# An antibody Fv against the thioester hydrolase YbgC

Target, acyl-CoA thioester hydrolase YbgC from Cardiobacteriaceae: MDKVFTTELAVHIGDINYGGHLGHDRLITLLHQARLDFLQQLGANELDCFGCGLIMRRLQVDYLAEAFLRDVLHVEMRVTQLKQARFNLAYRIRRGETLIARAETLMVAFDYRSRQVCALPEAFVQALSEEAHG

Starting Fv: VH: EVQLVESGGGLVQPGGSLRLSCAASGFTFSDYWMNWVRQAPGKGLEWVGQIKQKSRGYTTHYAESVKGRFTISRDDSKNSLYLQMNSLKTEDTAVYYCAREEEGYDTILYWGQGTTVTVSS VL: DIVMTQTPLSLSVTPGQPASISCKSSQSSPWGLSTVLANWVLQKPGQSPQRLIYEVSNRDSGVPDRFSGSGSGTDFTLKISRVEAEDVGVYYCMQDDETNTFGQGTKLEIK

Predicted starting complex, target first:
């Protein structure tokens, strides 16, 4: 999985903590929005990835530099560890050339109707393999 | 109940070939990725490779130590997994296990009893 | 391939005493933190391997609560709070990130 998915997100006033920079918790919210943008590029969302949903089992973040009001964050995402029922999504977040953070989320296919873990749908797996252009 | 039974082990000379089989029962074989794992006498476990299900194109992956010499295949109509071993070396002497991953977690949970391969002159 | 490195490779433990096994994974992702989740497998003498712990800390059904797994990043630990005679065997950590790989094994014996 060498394909890179990208999005840009602006730091909004609601993202700023009392110290005047992007809050650590707000970075996690921006990662979630970036993940939704990634899924939308595939024609999916967290509730419906071509017949199943997704849940996040694990999140890891390295906080490397501060970001400030009105910064435009460039988020690069790459799928790693694509398995039968799970995949890892790796994130690199930049302000210009400055690396703000690195993150990884372990995503698991989940059937919200039965509330059980399930296999990733074939169509979703194909979209992960083909996608960035479509 | 999940059962995995390996067969086809035996004595073979270096440079020879051997084909192992694994008979699966107690689950829908065609839905699962399958693995081969081996253990040399007095040594630790070594993953050999895996094969994915039909919906993933039966894609295979191999450990570097066997790449180019071993071929994993499956026949879903017979609930069978195979390991074709060519250009065998004495280092390939081991007990070979068939293994299935756990549904939903993608980690190896079920193991067969093993079949012994001995490569020597 | 991700390399799993176990220490120690051998333990001799008095019954009733604790034991601890360490496992470290190699780093493989330039894009972020490692996502390796260690699993722990026990092979008792003369038996096929059996899984004890999956995804770092989850005990399989029937595994006594004296076994516990922990760790994050690249560092993982299996602990046995009170070793019993039935615990003898070889313990392997393993990962299933990109491929499947095992540590070298740790042989546990009773003094």
């Amino acid at each position: 999985m060498d394909k890179v998915f990208t999005t840009e997100l602006a730091v909004h006033i609601g993202d700023i903590n009392y110290g005047g920079h992007l809050g650590h918790d707000r970075l996690i919210t921006l990662l979630h929005q970036a993940r939704l943008d990634f899924l939308q590029q595939l024609g999916a969302n967290e509730l419906d990835c071509f017949g199943c949903g997704l849940i996040m089992r694990r999140l890891q973040v390295d906080y490397l530099a501060e970001a400030f009001l009105r910064d435009v964050l460039h988020v690069e995402m790459r799928v790693t560890q694509l398995k039968q029922a799970r995949f890892n999504l790796a994130y690199r977040i930049r302000r210009g050339e400055t690396l703000i953070a690195r993150a990884e989320t372990l995503m698991v296919a989940f059937d919200y109707r039965s509330r059980q873990v399930c296999a990733l749908p074939e169509a979703f797996v194909q979209a992960l393999s083909e996608e960035a252009h479509g | 109940e999940v059962q995995l039974v390996e067969s086809g082990g035996g004595l073979v000379q270096p440079g020879g070939s051997l084909r192992l089989s694994c008979a699966a029962s107690g689950f829908t074989f065609s839905d699962y990725w399958m693995n081969w794992v081996r253990q040399a006498p007095g040594k630790g476990l070594e993953w050999v490779g895996q094969i994915k299900q039909k919906s993933r194109g039966y894609t295979t992956h191999y450990a570097e130590s066997v790449k180019g010499r071993f071929t994993i295949s499956r026949d879903d109509s017979k609930n069978s997994l195979y390991l074709q071993m060519n250009s065998l070396k004495t280092e390939d002497t081991a007990v070979y296990y068939c293994a299935r991953e756990e549904e939903g977690y993608d980690t190896i949970l079920y193991w067969g009893q093993g079949t012994t391969v001995t490569v020597s002159s | 391939d991700i390399v799993m490195t176990q220490t120690p490779l051998s333990l001799s433990v008095t019954p009733g005493q604790p034991a601890s096994i360490s496992c470290k994974s190699s780093q493989s992702s330039p894009w972020g933190l490692s996502t390796v989740l260690a699993n722990w497998v026990l092979q008792k003498p003369g038996q096929s391997p059996q899984r004890l712990i999956y995804e770092v800390s989850n005990r399989d059904s029937g595994v006594p609560d004296r076994f516990s797994g922990s760790g994050s990043g690249t560092d993982f630990t299996l602990k046995i709070s009170r070793v019993e005679a039935e615990d003898v065997g070889v313990y392997y950590c393993m990962q299933d990130d990109e491929t499947n790989t095992f540590g070298q094994g740790t042989k546990l014996e009773i003094k």

Binder residues carry HC (heavy chain) or LC (light chain), and unprefixed residues belong to the target. Numbering is sequential along each chain rather than by an antibody scheme.

The site covered several target strands and the loop from Gln81 to Ala85. CDR-H3 and CDR-L3 met around that loop and Arg86, CDR-L2 faced Arg57, and CDR-L1 lay across the strands carrying Arg92 and Glu104. All structures and binding outcomes here were computed, and none was measured.

## The strands and the central loop

Design 1 changed LC Leu33 to Asp and LC Leu37 to Glu. In CDR-L1, the first leucine had rested against Gln60, Val61, Asp62 and Glu104, and the second against Arg58. The predicted effect on binding was an impairment relative to the start. No reliable pose emerged, but both mutations removed hydrophobic surface, and LC Asp33 may have been repelled by Asp62 and Glu104.

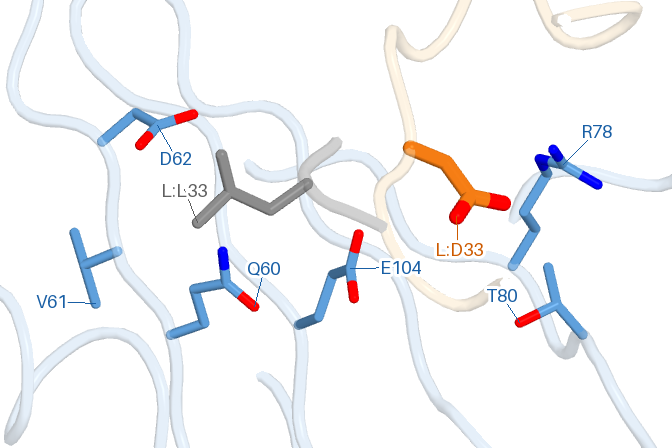
LC Leu33 to Asp near Gln60, Asp62 and Glu104, with the old side chain gray, the new one orange and target residues blue. Only one of the repeated predictions is pictured each time, with dashes for its possible hydrogen bonds; the discussion ignores those that don't recur across predictions.

Design 2 changed HC Gly104 to Phe and HC Asp106 to Gln in CDR-H3. The glycine had grazed Ala85 and Val117, while the aspartate had hydrogen-bonded to the backbone of Gln84 and Ala85. Modelled binding was weaker than in the starting design. The variant could not be placed with confidence; crowding by the ring and loss of the carboxylate were both plausible causes.

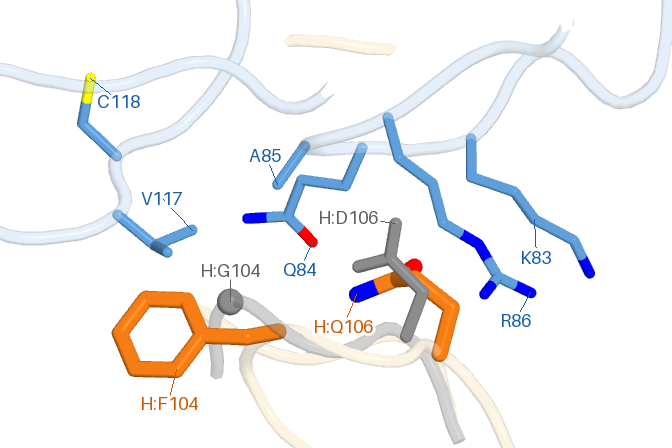
HC Gly104 to Phe and HC Asp106 to Gln, with Gln84, Ala85 and Val117.

Design 3 changed LC Leu33 to Ile, at the patch around Asp62, and LC Asn100 to Tyr, where CDR-L3 had only just reached Lys83. Predicted affinity increased, and both mutations were carried forward. LC Tyr100 hydrogen-bonded to Lys83, as did the backbone of HC Asp106, while LC Ile33 lost contact with Glu104. The longer reach of tyrosine may have helped, though neither mutation was tested alone.

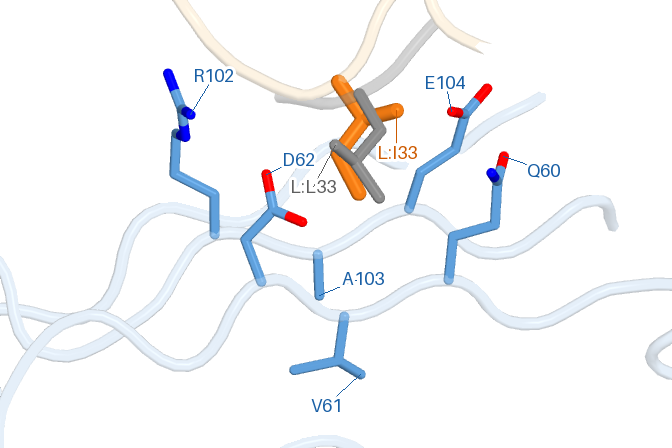
LC Leu33 to Ile, with Gln60, Val61, Asp62 and Glu104.

Design 4 changed LC Trp31 to Phe and LC Thr35 to Pro in CDR-L1. The tryptophan had covered the strand segments Glu76–Arg78 and Ala90–Arg92, and the threonine backbone had hydrogen-bonded to Gln81. This Fv was predicted to bind far worse than the best design so far, and its placement was uncertain. A smaller ring would cover less surface, and proline lacks a backbone NH and restricts loop shape, so either could have contributed.

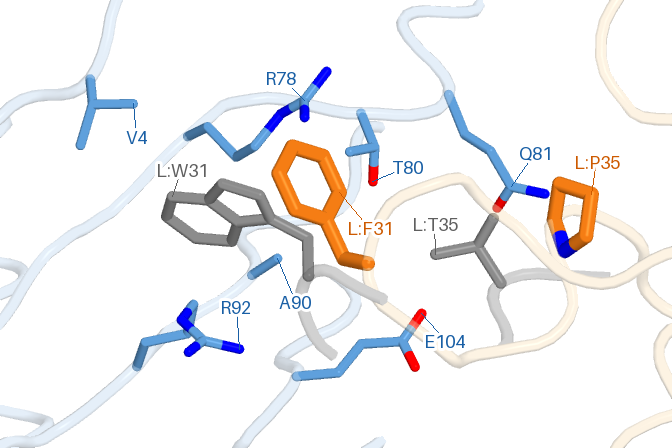
LC Trp31 to Phe and LC Thr35 to Pro, laid onto the earlier design's pose, with Arg78, Gln81 and Arg92.

## The heavy-chain loops around Gln84

Design 5 changed HC Tyr105 to Val and LC Ile33 back to Leu. The CDR-H3 tyrosine had leaned on Arg57 and bonded through its backbone to Arg86; the isoleucine had touched Gln60, Val61 and Asp62. The pair increased computed affinity and was kept. HC Val105 retained the backbone bond without the Arg57 packing, and LC Leu33 met Asp62, Arg102, Ala103 and Glu104. The ring thus appeared dispensable, although the gain could not be assigned to either mutation.

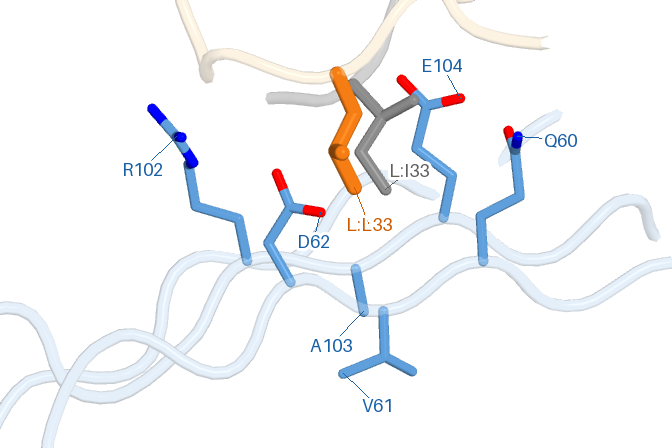
LC Ile33 to Leu, with Asp62, Arg102, Ala103 and Glu104.

Design 6 changed HC Arg56 to Tyr and HC Val105 to Tyr. The CDR-H2 arginine had hydrogen-bonded to the backbone of Lys83 and Gln84 and touched Val125, while the valine backbone had bonded to Arg86. The modelled complex held far less tightly than the best design so far, with no dependable pose. Earlier designs had accommodated HC Tyr105, which cast some suspicion on HC Tyr56 without isolating it.

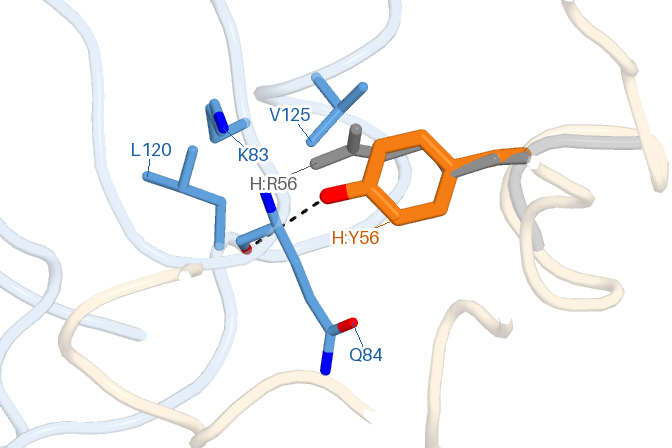
HC Arg56 to Tyr, with Lys83, Gln84 and Val125.

Design 7 changed the same HC Arg56 to Gln, together with HC Glu103 to Tyr, where CDR-H3 had brushed Val117 and Cys118. For predicted binding, it was about a wash. HC Gln56 made only faint contact, but HC Tyr103 settled against Gln84, Val117, Cys118 and Ala119 and bonded to the Ala119 backbone. HC Gln53 also gained a hydrogen bond to Gln84. These gains may have offset the loss of the arginine.

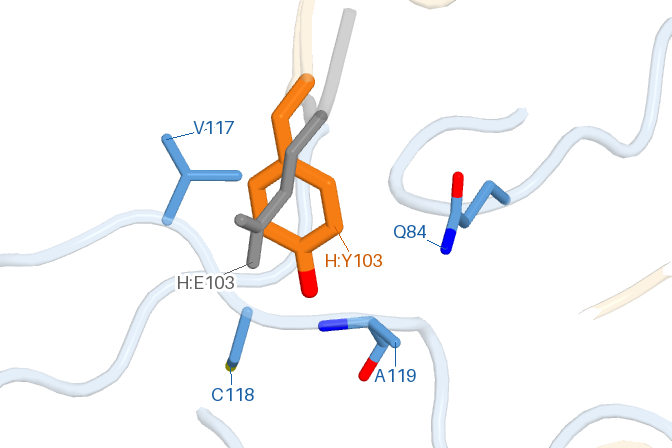
HC Glu103 to Tyr, with Gln84, Val117, Cys118 and Ala119.

Design 8 changed only the lightly engaged HC Glu103 to Leu. Computed binding was stronger than in the best design so far, and the mutation was carried forward. The leucine fitted against Gln84, Ala85, Cys118 and Ala119. This largely nonpolar patch probably suited a hydrocarbon side chain better than a carboxylate, which is costly to remove from water.

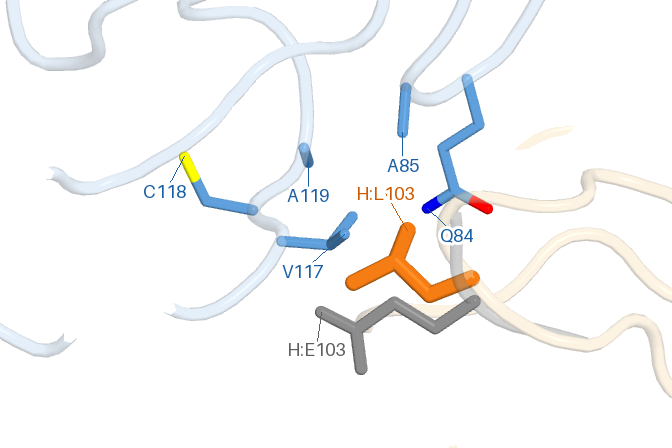
HC Glu103 to Leu, with Gln84, Ala85, Cys118 and Ala119.

Design 9 changed HC Val105 to Gln, at a position that had engaged Arg86 through its backbone. Predicted affinity stayed roughly put, and valine was retained. Glutamine made the same hydrogen bond, suggesting that the main chain supplied the useful contact here.

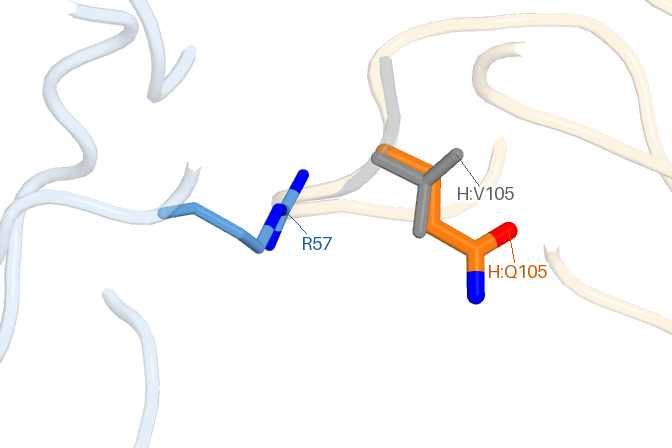
HC Val105 to Gln, with Arg57.

Design 10 changed HC Arg56 to Trp and HC Leu103 to Tyr. The arginine had bonded to the central loop's backbone, and the leucine had occupied the patch by Ala85 and Ala119. The variant was expected to bind worse than the best design so far. HC Trp56 lay against Leu82, Lys83, Gln84 and Val125 without hydrogen bonds, while HC Tyr103 bonded to the Ala119 backbone but left Ala85. The lost arginine bonds were a plausible cause, though the mutations were not separated.

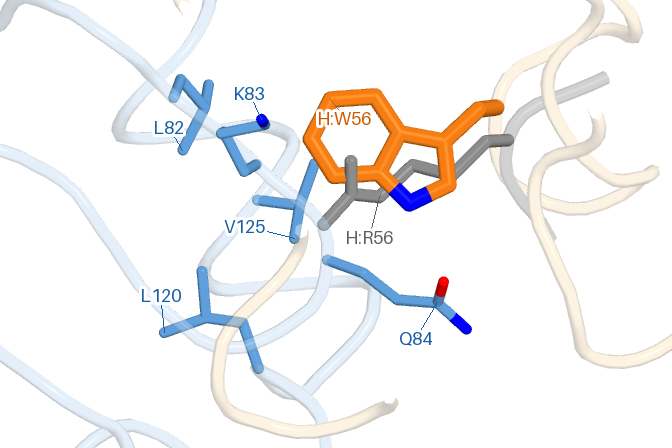
HC Arg56 to Trp, with Leu82, Lys83, Gln84 and Val125.

## The stretch from Gln81 to Arg86

Design 11 changed LC Pro30 to Gln and LC Asp96 to Arg. The proline backbone had bonded to Arg92, and the CDR-L3 aspartate had formed a salt bridge with Arg86. Together the mutations decreased predicted affinity. LC Gln30 found no lasting contact, LC Arg96 brought positive charge close to Lys83, and HC Asp106 and LC Tyr100 lost their hydrogen bonds to that lysine. Trading a salt bridge for repulsion probably contributed, despite new bonds from LC Thr35 and LC Asp97.

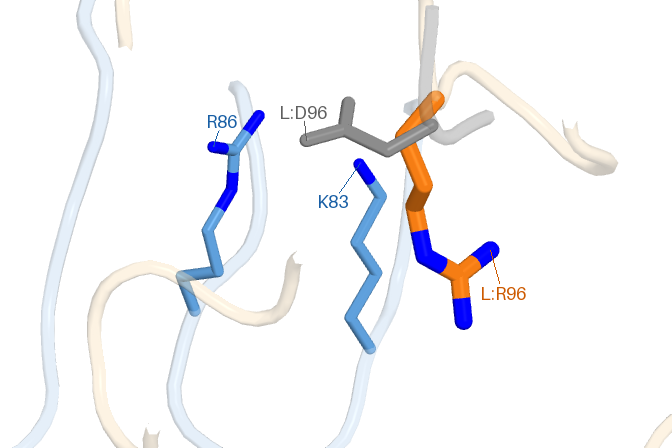
LC Asp96 to Arg, with Lys83 and Arg86.

Design 12 changed HC Asp106 to Glu. The aspartate had bonded to the backbone of Gln84, Ala85 and Arg86, and through its own backbone to Lys83. The modelled complex held less tightly than the best design so far. Glutamate kept the bonds to Gln84 and Ala85 but lost the others. With the charge unchanged, the extra methylene likely spoiled a close geometric fit.

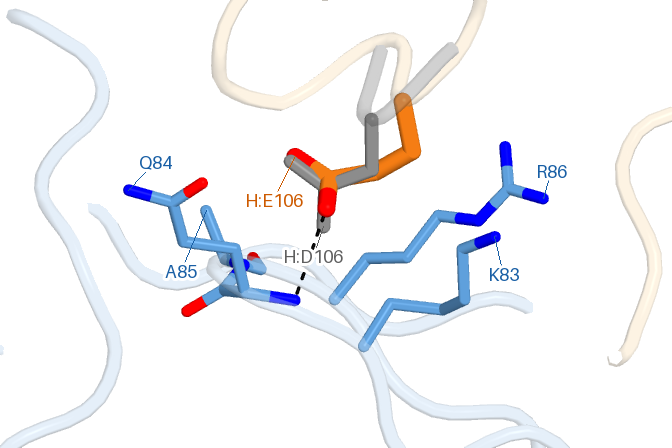
HC Asp106 to Glu, with Lys83, Gln84, Ala85 and Arg86.

Design 13 changed LC Asp97 to Ser, where CDR-L3 had rested on Gln81. The predicted effect on binding was negligible, and the mutation was not kept. Serine still touched Gln81, so this contact apparently did not require a charge.

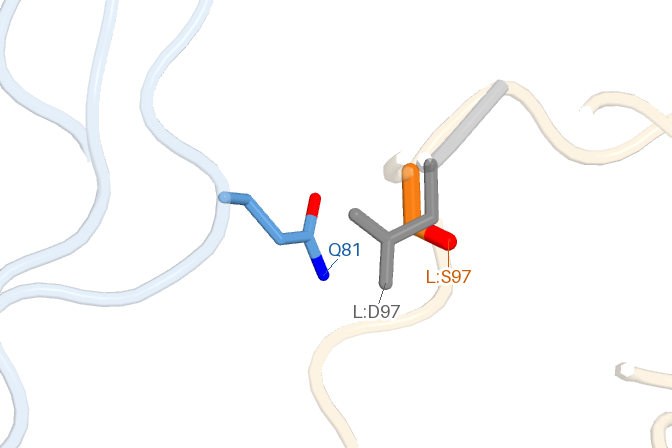
LC Asp97 to Ser, with Gln81.

## The flanks at Arg78, Arg57 and Val125

Design 14 changed LC Pro30 to Tyr, at the CDR-L1 position whose backbone had bonded to Arg92. Computed binding was about as strong as in the best design so far, which stayed in place. Tyrosine gave up that bond but hydrogen-bonded to Arg78 and lay against Arg78, Thr80 and Ala90, possibly an even exchange.

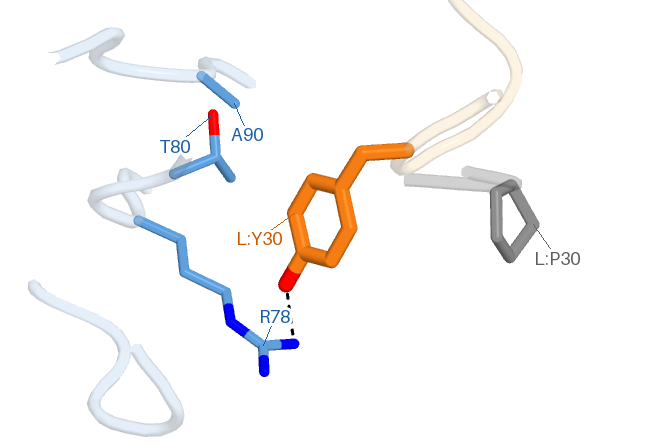
LC Pro30 to Tyr, with Arg78, Thr80 and Ala90.

Design 15 changed LC Glu55 to Trp and LC Asp97 to Leu. The CDR-L2 glutamate had formed a salt bridge with Arg57, and the aspartate had touched Gln81. Predicted affinity hardly moved, and neither mutation was kept. LC Trp55 contacted Arg57 and Leu106 and bonded through its backbone to Arg58, while the LC Leu97 backbone bonded to Gln81. These contacts may have balanced the loss of the salt bridge and of a bond from HC Gly104 to Arg57.

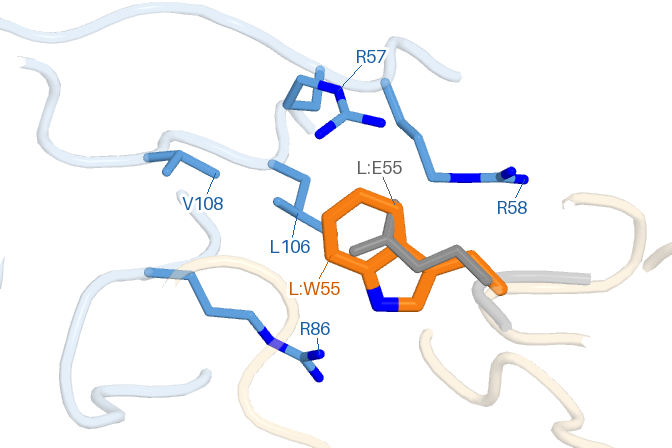
LC Glu55 to Trp, with Arg57, Arg58 and Leu106.

Design 16 changed HC Arg56 to Phe alone, replacing the side chain that had bonded to the backbone of Lys83 and Gln84. The Fv was predicted to bind worse than the best design so far. The ring met Leu82, Lys83, Gln84 and Val125 but could not donate hydrogen bonds. That packing, and new salt bridges from HC Glu101 and LC Asp96 to Lys83, apparently failed to compensate.

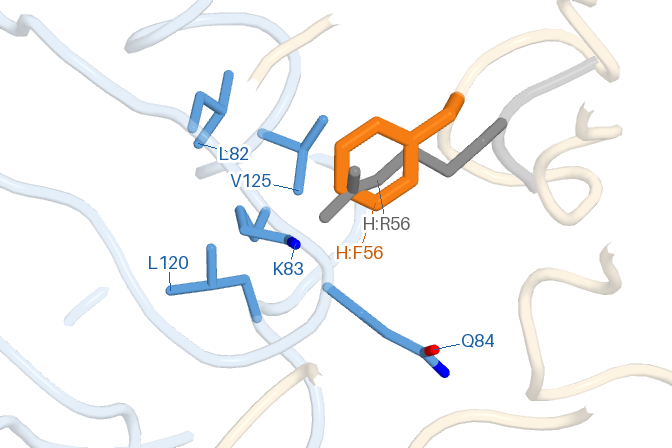
HC Arg56 to Phe, with Leu82, Lys83, Gln84 and Val125.

## The whole interface

Design 8 was the best overall, with a confidently modelled interface and far better predicted binding than the start. It carried HC Glu103 to Leu, HC Tyr105 to Val and LC Asn100 to Tyr.

Final Fv: VH: EVQLVESGGGLVQPGGSLRLSCAASGFTFSDYWMNWVRQAPGKGLEWVGQIKQKSRGYTTHYAESVKGRFTISRDDSKNSLYLQMNSLKTEDTAVYYCAREELGVDTILYWGQGTTVTVSS VL: DIVMTQTPLSLSVTPGQPASISCKSSQSSPWGLSTVLANWVLQKPGQSPQRLIYEVSNRDSGVPDRFSGSGSGTDFTLKISRVEAEDVGVYYCMQDDETYTFGQGTKLEIK

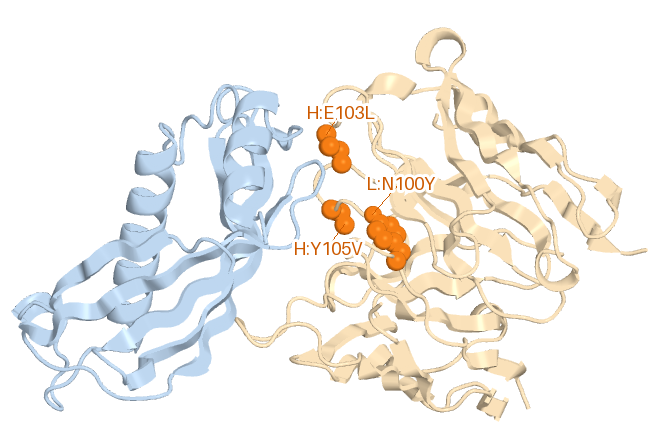
The final complex, with the target pale blue, the binder pale orange and side chains that differ from the start as orange spheres.

The predictions favored hydrogen bonds to the target backbone from Lys83 to Arg86, supplied by a short carboxylate at HC 106 and arginine at HC 56. Beside these, they favored nonpolar leucine at HC 103. Paired mutations gave less direct support for an acid at LC 96 facing Arg86, tyrosine at LC 100 reaching Lys83, and hydrophobic cover of the strands by LC Trp31, LC Leu33 and LC Leu37.

There was latitude for valine or glutamine at HC 105, proline or tyrosine at LC 30, and aspartate or serine at LC 97. The predictions argued against aromatic rings at HC 56 and a longer side chain at HC 106. More tentatively, they disfavored positive charge at LC 96, acids at LC 33 and LC 37, bulk at HC 104, and a smaller ring at LC 31 combined with proline at LC 35.